Nanobody variants against a RelE/ParE family toxin: what makes a better binder?

The target is a type II toxin-antitoxin system RelE/ParE family toxin from Sphingomonas.

Target sequence: MGASGGDQAALAGRTRPVKVRWSARATADVQRLWLFAADRDIGLAERLEDELRQRAELLAAFPNMGRRISDNGHREISLVNLQCILRYRLADDVILIIRVHHARENRETP

Starting nanobody, with residues numbered sequentially along the chain: QVQLVESGGGLVQAGGSLRLSCAASGYTFSIVAYGWYRQAPGKERELVAGIILSRGLYYYADSVKGRFTISRDNAKNTVYLQMNSLKPEDTAVYYCAAKQDIYTFDNYWGQGTQVTVSS

Predicted complex (target, then binder):
């Protein structure tokens, strides 16, 4: 197997790794949005996946990029190209993606 | 170890332009991402622009899209923030940050450069 660039991480020793995780609800949100897009055009569904992946990488690099939306540490970023909103929070060394919803959906919090 | 030094701040009239520079030195071969942050008095520090070098991915805050551009000169280990159509609300201390791993919370930070936009 080709060497990844990871061998030096053990020598650095003191980094605080960031993990990006998706809640069960966020995973279901993505599936619903994917099916909605695919019903129109499979190419739209593929672009949705690519854009979400790229935004997750940006979020890993810049965890505080989202706007604070409550006192409980939740943040949002707008995915303008997808007309979606991604809600997440920071907890210890984890970025937890909580919800992904279309901007036209009712956004009342139950 | 990485050191970052910002420059290019100053006083400018609304509608004007400034170009900020962030010179990196030290173990710069390992830098994988840069961000420009700003902090106005009494406000939280906010990310205004970022770049992930290996992915070619860019980020801009909504408040600066179309007006600010982040760029990099590979030969000089320098990242720039071109700020056009400046507004008084852009007044802040601007900080450069660098990451050696995008999957870590740790940043190297510069000391900041003041930008003041007069009306």
């Amino acid at each position: 197997m080709g060497a990844s660039g990871g061998d030096q991480a053990a020598l650095a020793g003191r980094t605080r790794p960031v993990k990006v995780r998706w809640s069960a609800r966020a995973t279901a949100d993505v599936q619903r949005l994917w099916l909605f897009a695919a019903d129109r055009d499979i190419g739209l569904a593929e672009r949705l996946e690519d854009e979400l992946r790229q935004r997750a990488e940006l979020l890993a690099a810049f965890p505080n990029m989202g706007r604070r939306i409550s006192d409980n540490g939740h943040r949002e970023i707008s995915l303008v190209n997808l007309q979606c909103i991604l809600r997440y929070r920071l907890a210890d060394d984890v970025i937890l993606i909580i919800r992904v919803h279309h901007a036209r959906e009712n956004r009342e919090t139950p | 170890q990485v050191q970052l030094v910002e420059s290019g701040g100053g006083l400018v009239q609304a509608g004007g332009s400034l170009r900020l520079s962030c010179a990196a030195s030290g173990y710069t071969f390992s830098i994988v991402a840069y961000g420009w942050y700003r902090q106005a008095p009494g406000k939280e520090r906010e990310l205004v622009a970022g770049i992930i070098l290996s992915r070619g991915l860019y980020y801009y805050a909504d408040s600066v899209k179309g007006r600010f551009t982040i760029s990099r000169d590979n030969a000089k280990n320098t990242v720039y923030l071109q700020m056009n159509s400046l507004k008084p609300e852009d007044t802040a201390v601007y900080y450069c940050a660098a990451k050696q791993d995008i999957y870590t919370f740790d940043n190297y930070w510069g000391q900041g450069t003041q930008v003041t936009v007069s009306s």

Structures and outcomes alike are computed, not measured: each change in binding reflects how favorably a structure prediction model rates that variant's interface.

In the starting design, the binder's Asp106, in the third CDR loop (CDR3), forms a salt bridge with the target's Arg16. Evaluate the replacement D106Q: better binder, worse binder, or equivalent?

Worse binder, by prediction. The model gives no reliable placement for Gln106, so its new contacts can't be read. Glutamine is polar but uncharged, so the likely cost is the loss of a negative charge beside a positive arginine. Asp106 stays.

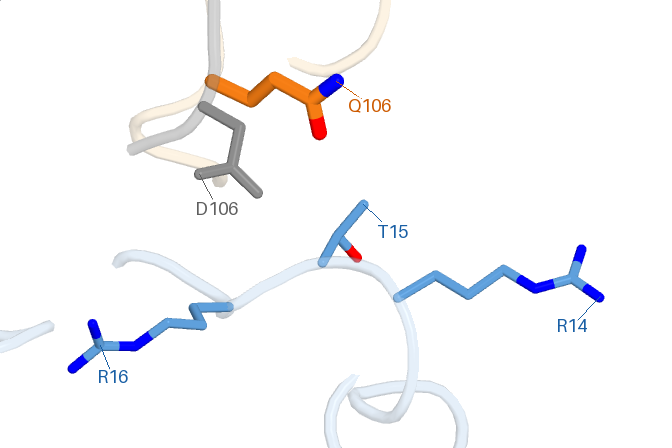
D106Q in close-up, with the old side chain gray, the new one orange and the target's Arg14, Thr15 and Arg16 blue. The close-ups each come from a single predicted structure, whose polar contacts are dashed; only those that persist from model to model count as bonds in the text.

The next variant pairs I51V, in the second CDR loop (CDR2), with N107E in CDR3. The binder's Ile51 only grazes the target's Phe62, and Asn107 has no steady target contact. Are these replacements likely to hurt the interaction with the target?

No, together they should actually help. Val51 still grazes Phe62 and Glu107 still touches nothing steadily. Elsewhere, the binder's Glu44 gains a salt bridge with the target's Arg75 and Lys99 a hydrogen bond to the backbone of Ala61, while Asp106 loses its salt bridge with Arg16. These shifts don't clearly explain the gain, and the two replacements can't be separated. Both carry forward.

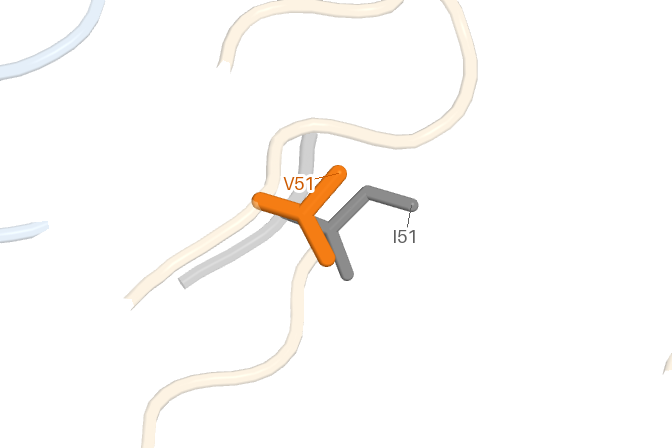
I51V in close-up, with no target residue near enough to be drawn.

Now take Y59R in CDR2 with F105Y in CDR3. The binder's Tyr59 rests against the target's Leu58 and Met65 and hydrogen-bonds to the backbone of Met65. Phe105 lies against Val18, Pro63 and Asp93. Does this pair render the binder less effective at binding the target?

Yes, much less effective, the model predicts. Neither new side chain is placed with confidence. Arginine would bring a charge to a largely greasy patch at position 59, which may be part of the cost, but the variant can't say how much each replacement contributes. Neither is kept.

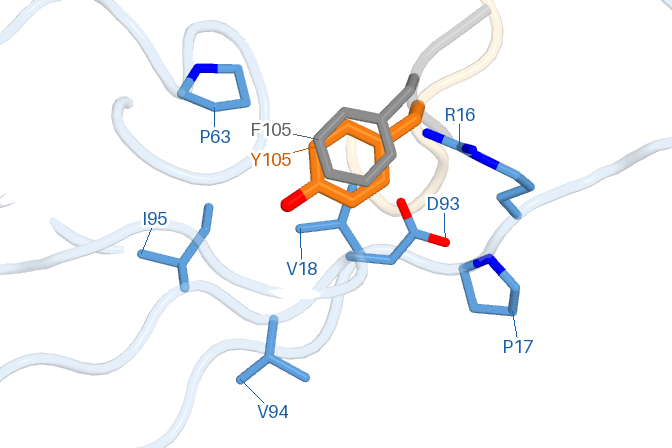
F105Y in close-up, with target residues including Arg16, Val18, Pro63 and Asp93.

Suppose Y58K and F105V were present together. The binder's Tyr58, in CDR2, makes slight contact with the target's Arg55 and Leu58, and Phe105 again covers Val18, Pro63 and Asp93. Would this binder become a poorer binder of the target?

Yes, a poorer one is expected. The new contacts are too uncertain to describe. Lysine would sit near a target arginine of like charge, and valine offers less surface than phenylalanine; either could contribute, and nothing here separates them. The best design so far is unchanged.

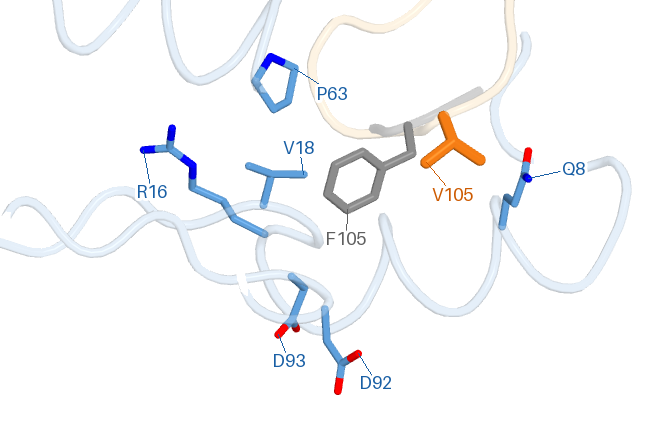
F105V in close-up, with target residues including Arg16, Val18, Pro63 and Asp93.

The binder's Arg55, in CDR2, lies along the target's Glu57 and forms a salt bridge with it. Should one worry that R55G might wreck binding?

Yes, binding is predicted to worsen by a large margin. The model settles on no dependable arrangement around Gly55. Glycine has no side chain, so it can offer neither the positive charge nor the reach that answers Glu57, and that is the likely reason. Arg55 stays.

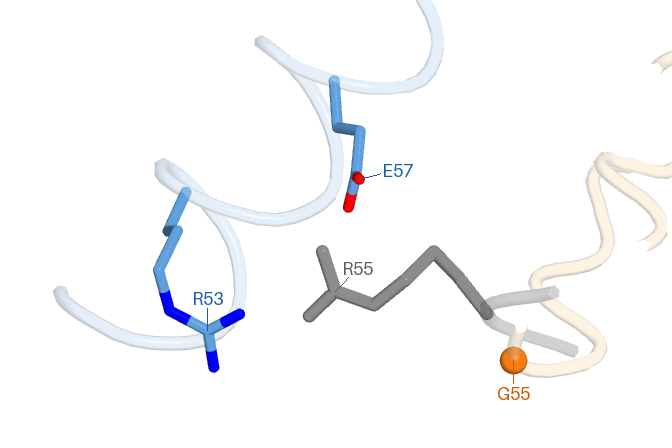
R55G in close-up, with the target's Arg53 and Glu57.

Position 59 returns, this time alone, with Y59P. The binder's Tyr59 still rests on the target's Leu58 and Met65 and hydrogen-bonds to the Met65 backbone. If this replacement were made, would binding to the target suffer?

Yes, binding would suffer, according to the model. Where Pro59 would sit is unclear. Proline lacks both the broad aromatic ring and the hydroxyl group of tyrosine, so the packing and the hydrogen bond are probably both at stake. Tyr59 stays.

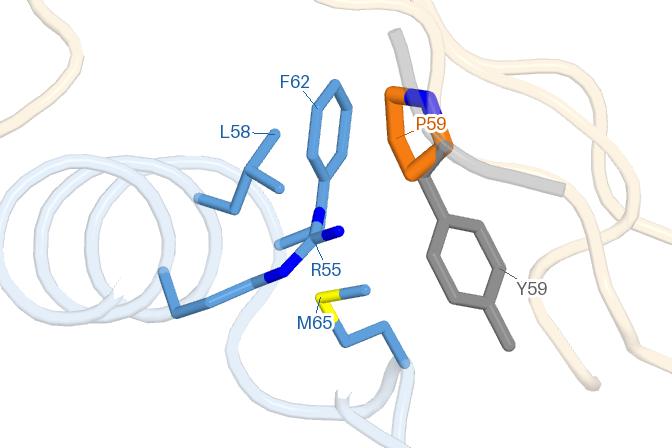
Y59P in close-up, with the target's Arg55, Leu58, Phe62 and Met65.

Evaluate L57A in CDR2 together with T104E in CDR3: better binder, worse binder, or equivalent? The binder's Leu57 nestles against the target's Gln54, Glu57 and Leu58, while Thr104 lies against Thr15 and Arg16.

Far worse binder, by prediction. The new side chains have no trustworthy positions. Alanine is much smaller than leucine and would leave part of that contact unfilled, a plausible share of the loss. The effect of Glu104 can't be isolated. Neither replacement carries forward.

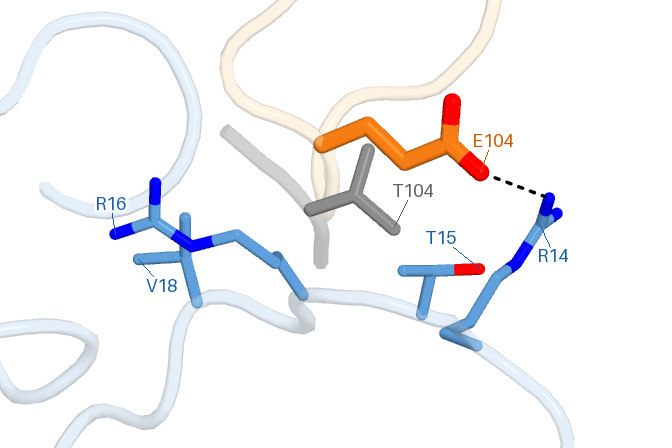
T104E in close-up, with the target's Arg14, Thr15, Arg16 and Val18.

The binder's Ile52, in CDR2, packs against the target's Glu57, Leu58 and Ala61. Is I52Y, which swaps a compact greasy side chain for a large aromatic one, likely to hurt the interaction with the target?

Yes, it likely hurts it, and badly. The model can't place Tyr52 convincingly, so there is no clear clash to point to. Still, size is the simplest inference: tyrosine is much bulkier than isoleucine and may not fit the same space. Ile52 stays.

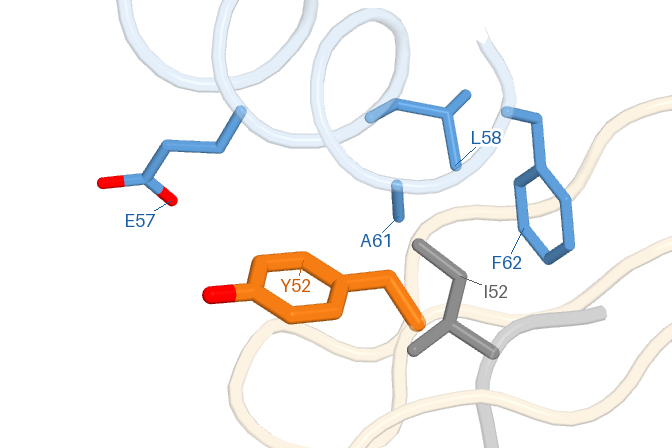
I52Y in close-up, with the target's Glu57, Leu58, Ala61 and Phe62.

In the best design so far, the binder's Asp106 no longer holds a salt bridge and only skims the target's Arg14, Thr15 and Arg16. Does D106E render the binder less effective at binding the target?

No; about equally effective, the model predicts. Glu106 now lies against Arg14. The replacement lengthens the side chain but keeps its negative charge, which probably explains why so little changes near these arginines. With no gain to carry forward, Asp106 remains.

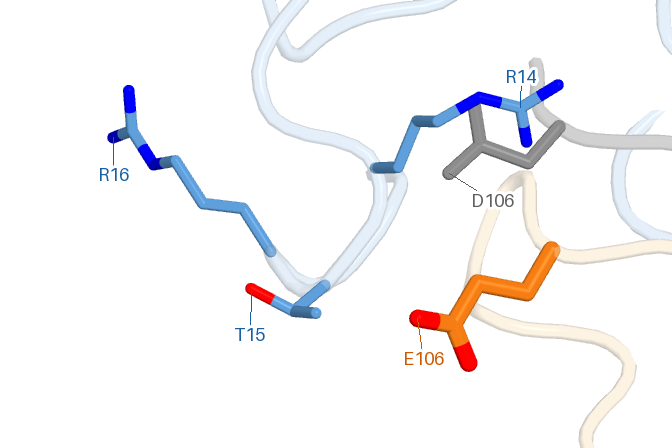
D106E in close-up, with the target's Arg14, Thr15 and Arg16.

Suppose I52V and K99M were present. The binder's Ile52 packs against the target's Glu57, Leu58 and Ala61. Lys99, in CDR3, lies on Ala61 and hydrogen-bonds to its backbone. Would this binder become a poorer binder of the target?

Yes, a poorer one, in the model's estimate. The new contacts can't be read with confidence. Valine is slightly smaller than isoleucine, and methionine can't replace lysine's hydrogen bond, so either change could cost something. The variant doesn't divide the blame, and neither replacement is kept.

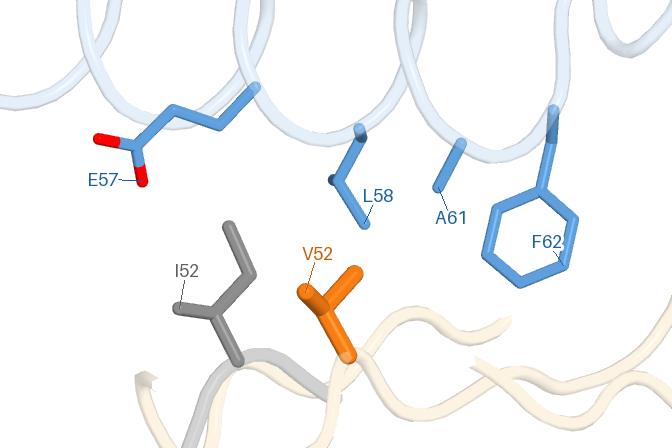
I52V in close-up, with the target's Glu57, Leu58, Ala61 and Phe62.

The next variant joins Y34M, in the first CDR loop (CDR1), with R55E in CDR2. The binder's Tyr34 just brushes the target's Phe62, and Arg55 holds its salt bridge with Glu57. Is there cause to worry that this pair might wreck binding?

Yes, binding is predicted to worsen greatly. No firm new arrangement emerges. R55E would set a negative side chain against the target's negative Glu57, so repulsion is a likely contributor, though the share due to Met34 is unknown. The best design so far stands.

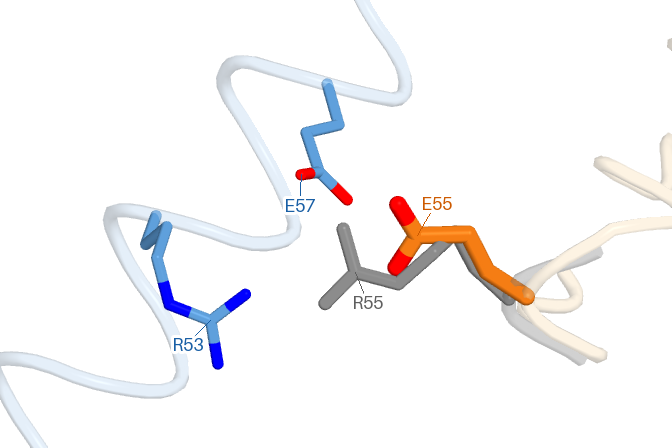
R55E in close-up, with the target's Arg53 and Glu57.

Consider A33S in CDR1 with F105R in CDR3. The binder's Ala33 lightly touches the target's Phe62, and Phe105 covers Val18, Pro63 and Asp93. If these replacements were made, would binding to the target suffer?

No, binding would actually improve, by prediction. Ser33 lightly touches Ala61 and Phe62. Arg105 packs against Val18 and Arg16, despite sharing Arg16's positive charge, and the binder's Ile102 gains contact with Glu57. Yet Glu44 loses its salt bridge with Arg75, Tyr59 its packing on Leu58, and Lys99 its hydrogen bond to Ala61. The contacts don't account for the gain, nor can it be assigned to one replacement. Both carry forward.

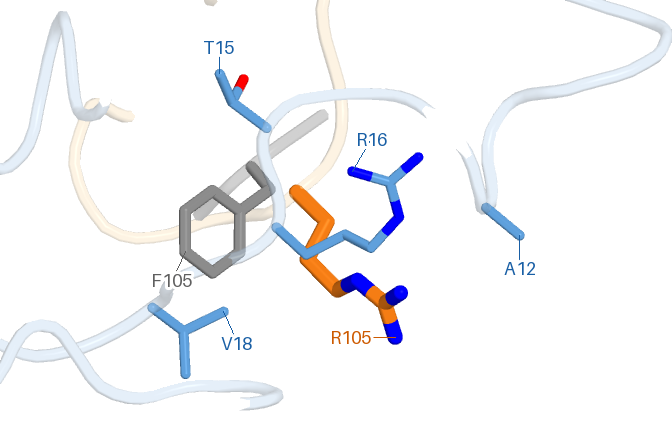
F105R in close-up, the old binder laid onto the new pose, with the target's Ala12, Thr15, Arg16 and Val18.

Evaluate V32A: better binder, worse binder, or equivalent? The binder's Val32 is in CDR1 and has no steady contact with the target.

Better binder, the model predicts. Ala32 touches nothing steadily either, but the binder's Lys99 regains its hydrogen bond to the backbone of the target's Ala61. Any benefit is therefore probably indirect, and the contacts don't show how it arises. V32A joins the best design so far.

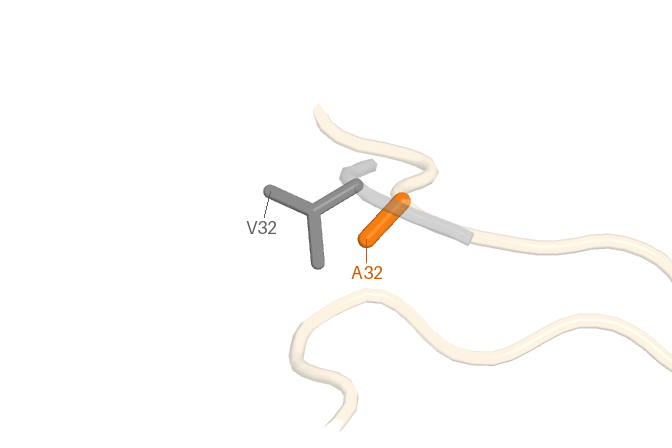
V32A in close-up, with no target residue near enough to be drawn.

The binder's Tyr103, in CDR3, pairs backbone to backbone with the target's Val18 and lays its side chain on Ala60. Is Y103N likely to hurt the interaction with the target?

Yes, it likely hurts it. Asn103 keeps the backbone hydrogen bond with Val18 but loses the packing on Ala60. Nearby, the binder's Tyr59 regains contact with Leu58 but gives up its hydrogen bond to the Met65 backbone. The small polar side chain probably can't replace the contact of the aromatic ring. Tyr103 stays.

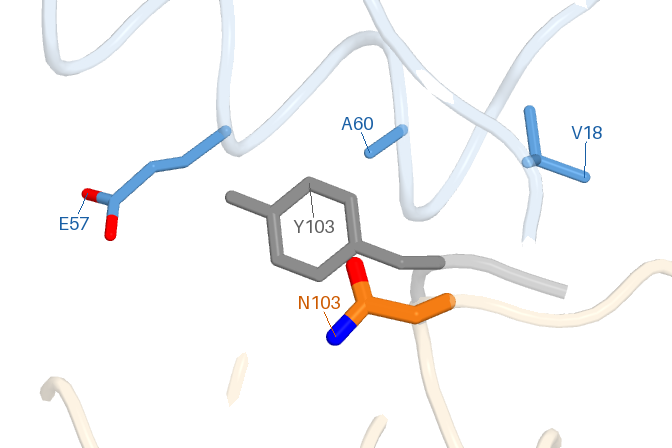
Y103N in close-up, with the target's Val18, Glu57 and Ala60.

The binder's Asp101, in CDR3, has no steady contact with the target. Does D101N, which removes its negative charge, render the binder less effective at binding the target?

No; about equally effective, by prediction. Asn101 makes no steady contact either, so the charge at this position seems to matter little. The replacement isn't carried forward.

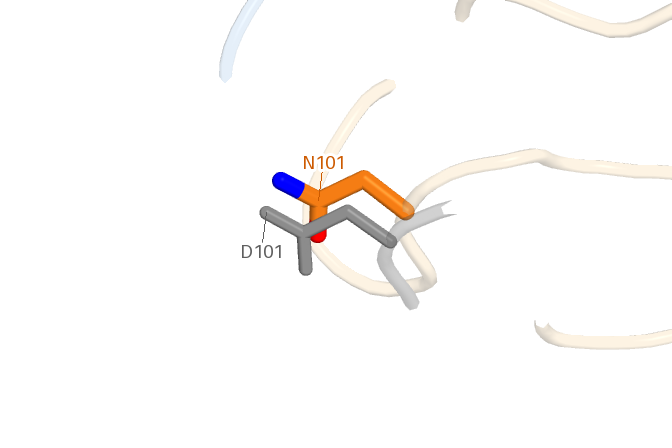
D101N in close-up, with no target residue near enough to be drawn.

Suppose S54K were present. The binder's Ser54, in CDR2, has no steady target contact, and lysine would add length and a positive charge. Would this binder become a poorer binder of the target?

No, about as good as before, the model suggests. Lys54 finds no steady partner on the target, which fits the lack of change. Ser54 stays.

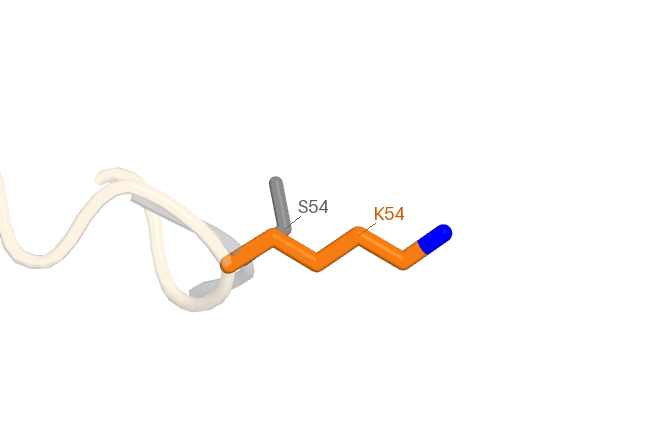
S54K in close-up, with no target residue near enough to be drawn.

The overall best is therefore the variant carrying V32A, A33S, I51V, F105R and N107E, predicted to bind far better than the starting design. Its modelled interface is only moderately confident. In it, Arg105 hydrogen-bonds to the backbone of the target's Ala91 and Asp92.

Best design: QVQLVESGGGLVQAGGSLRLSCAASGYTFSIASYGWYRQAPGKERELVAGVILSRGLYYYADSVKGRFTISRDNAKNTVYLQMNSLKPEDTAVYYCAAKQDIYTRDEYWGQGTQVTVSS

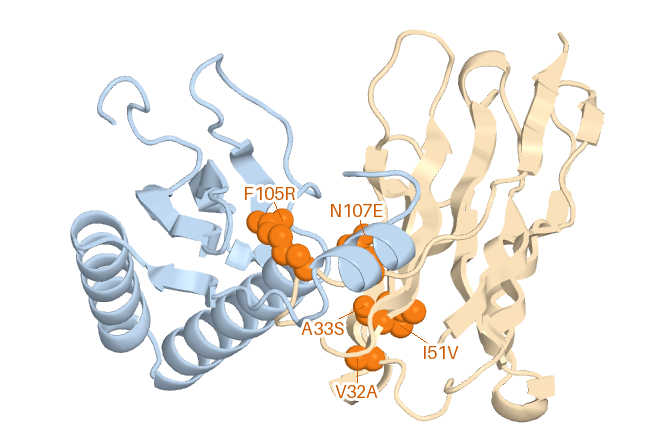
The whole final complex, with the target pale blue, the binder pale orange and the side chains that differ from the start as orange spheres.

What does this target want from a binder? The predictions favor a positive, long side chain at binder position 55, facing the target's Glu57; glycine alone, and glutamate in a pair, both fare much worse. Position 52 favors isoleucine against Glu57, Leu58 and Ala61. Tyrosine there is strongly disfavored, and valine was tried only alongside K99M. Tyrosine is favored at 59, near Met65, and at 103, against Ala60. Leucine at 57 and lysine at 99 make sensible contacts, but their replacements were tested only in pairs. Position 106, near Arg14 and Arg16, favors a negative charge: aspartate and glutamate score alike, while glutamine does worse. At 105, arginine appears in an improved pair, so its own share remains uncertain. Positions 54 and 101 look tolerant, and alanine at 32 helps without touching the target. Above all, the predictions advise against removing the charge that meets Glu57, crowding position 52, or trading away the tyrosines that cover the target's helix and the loop beside it.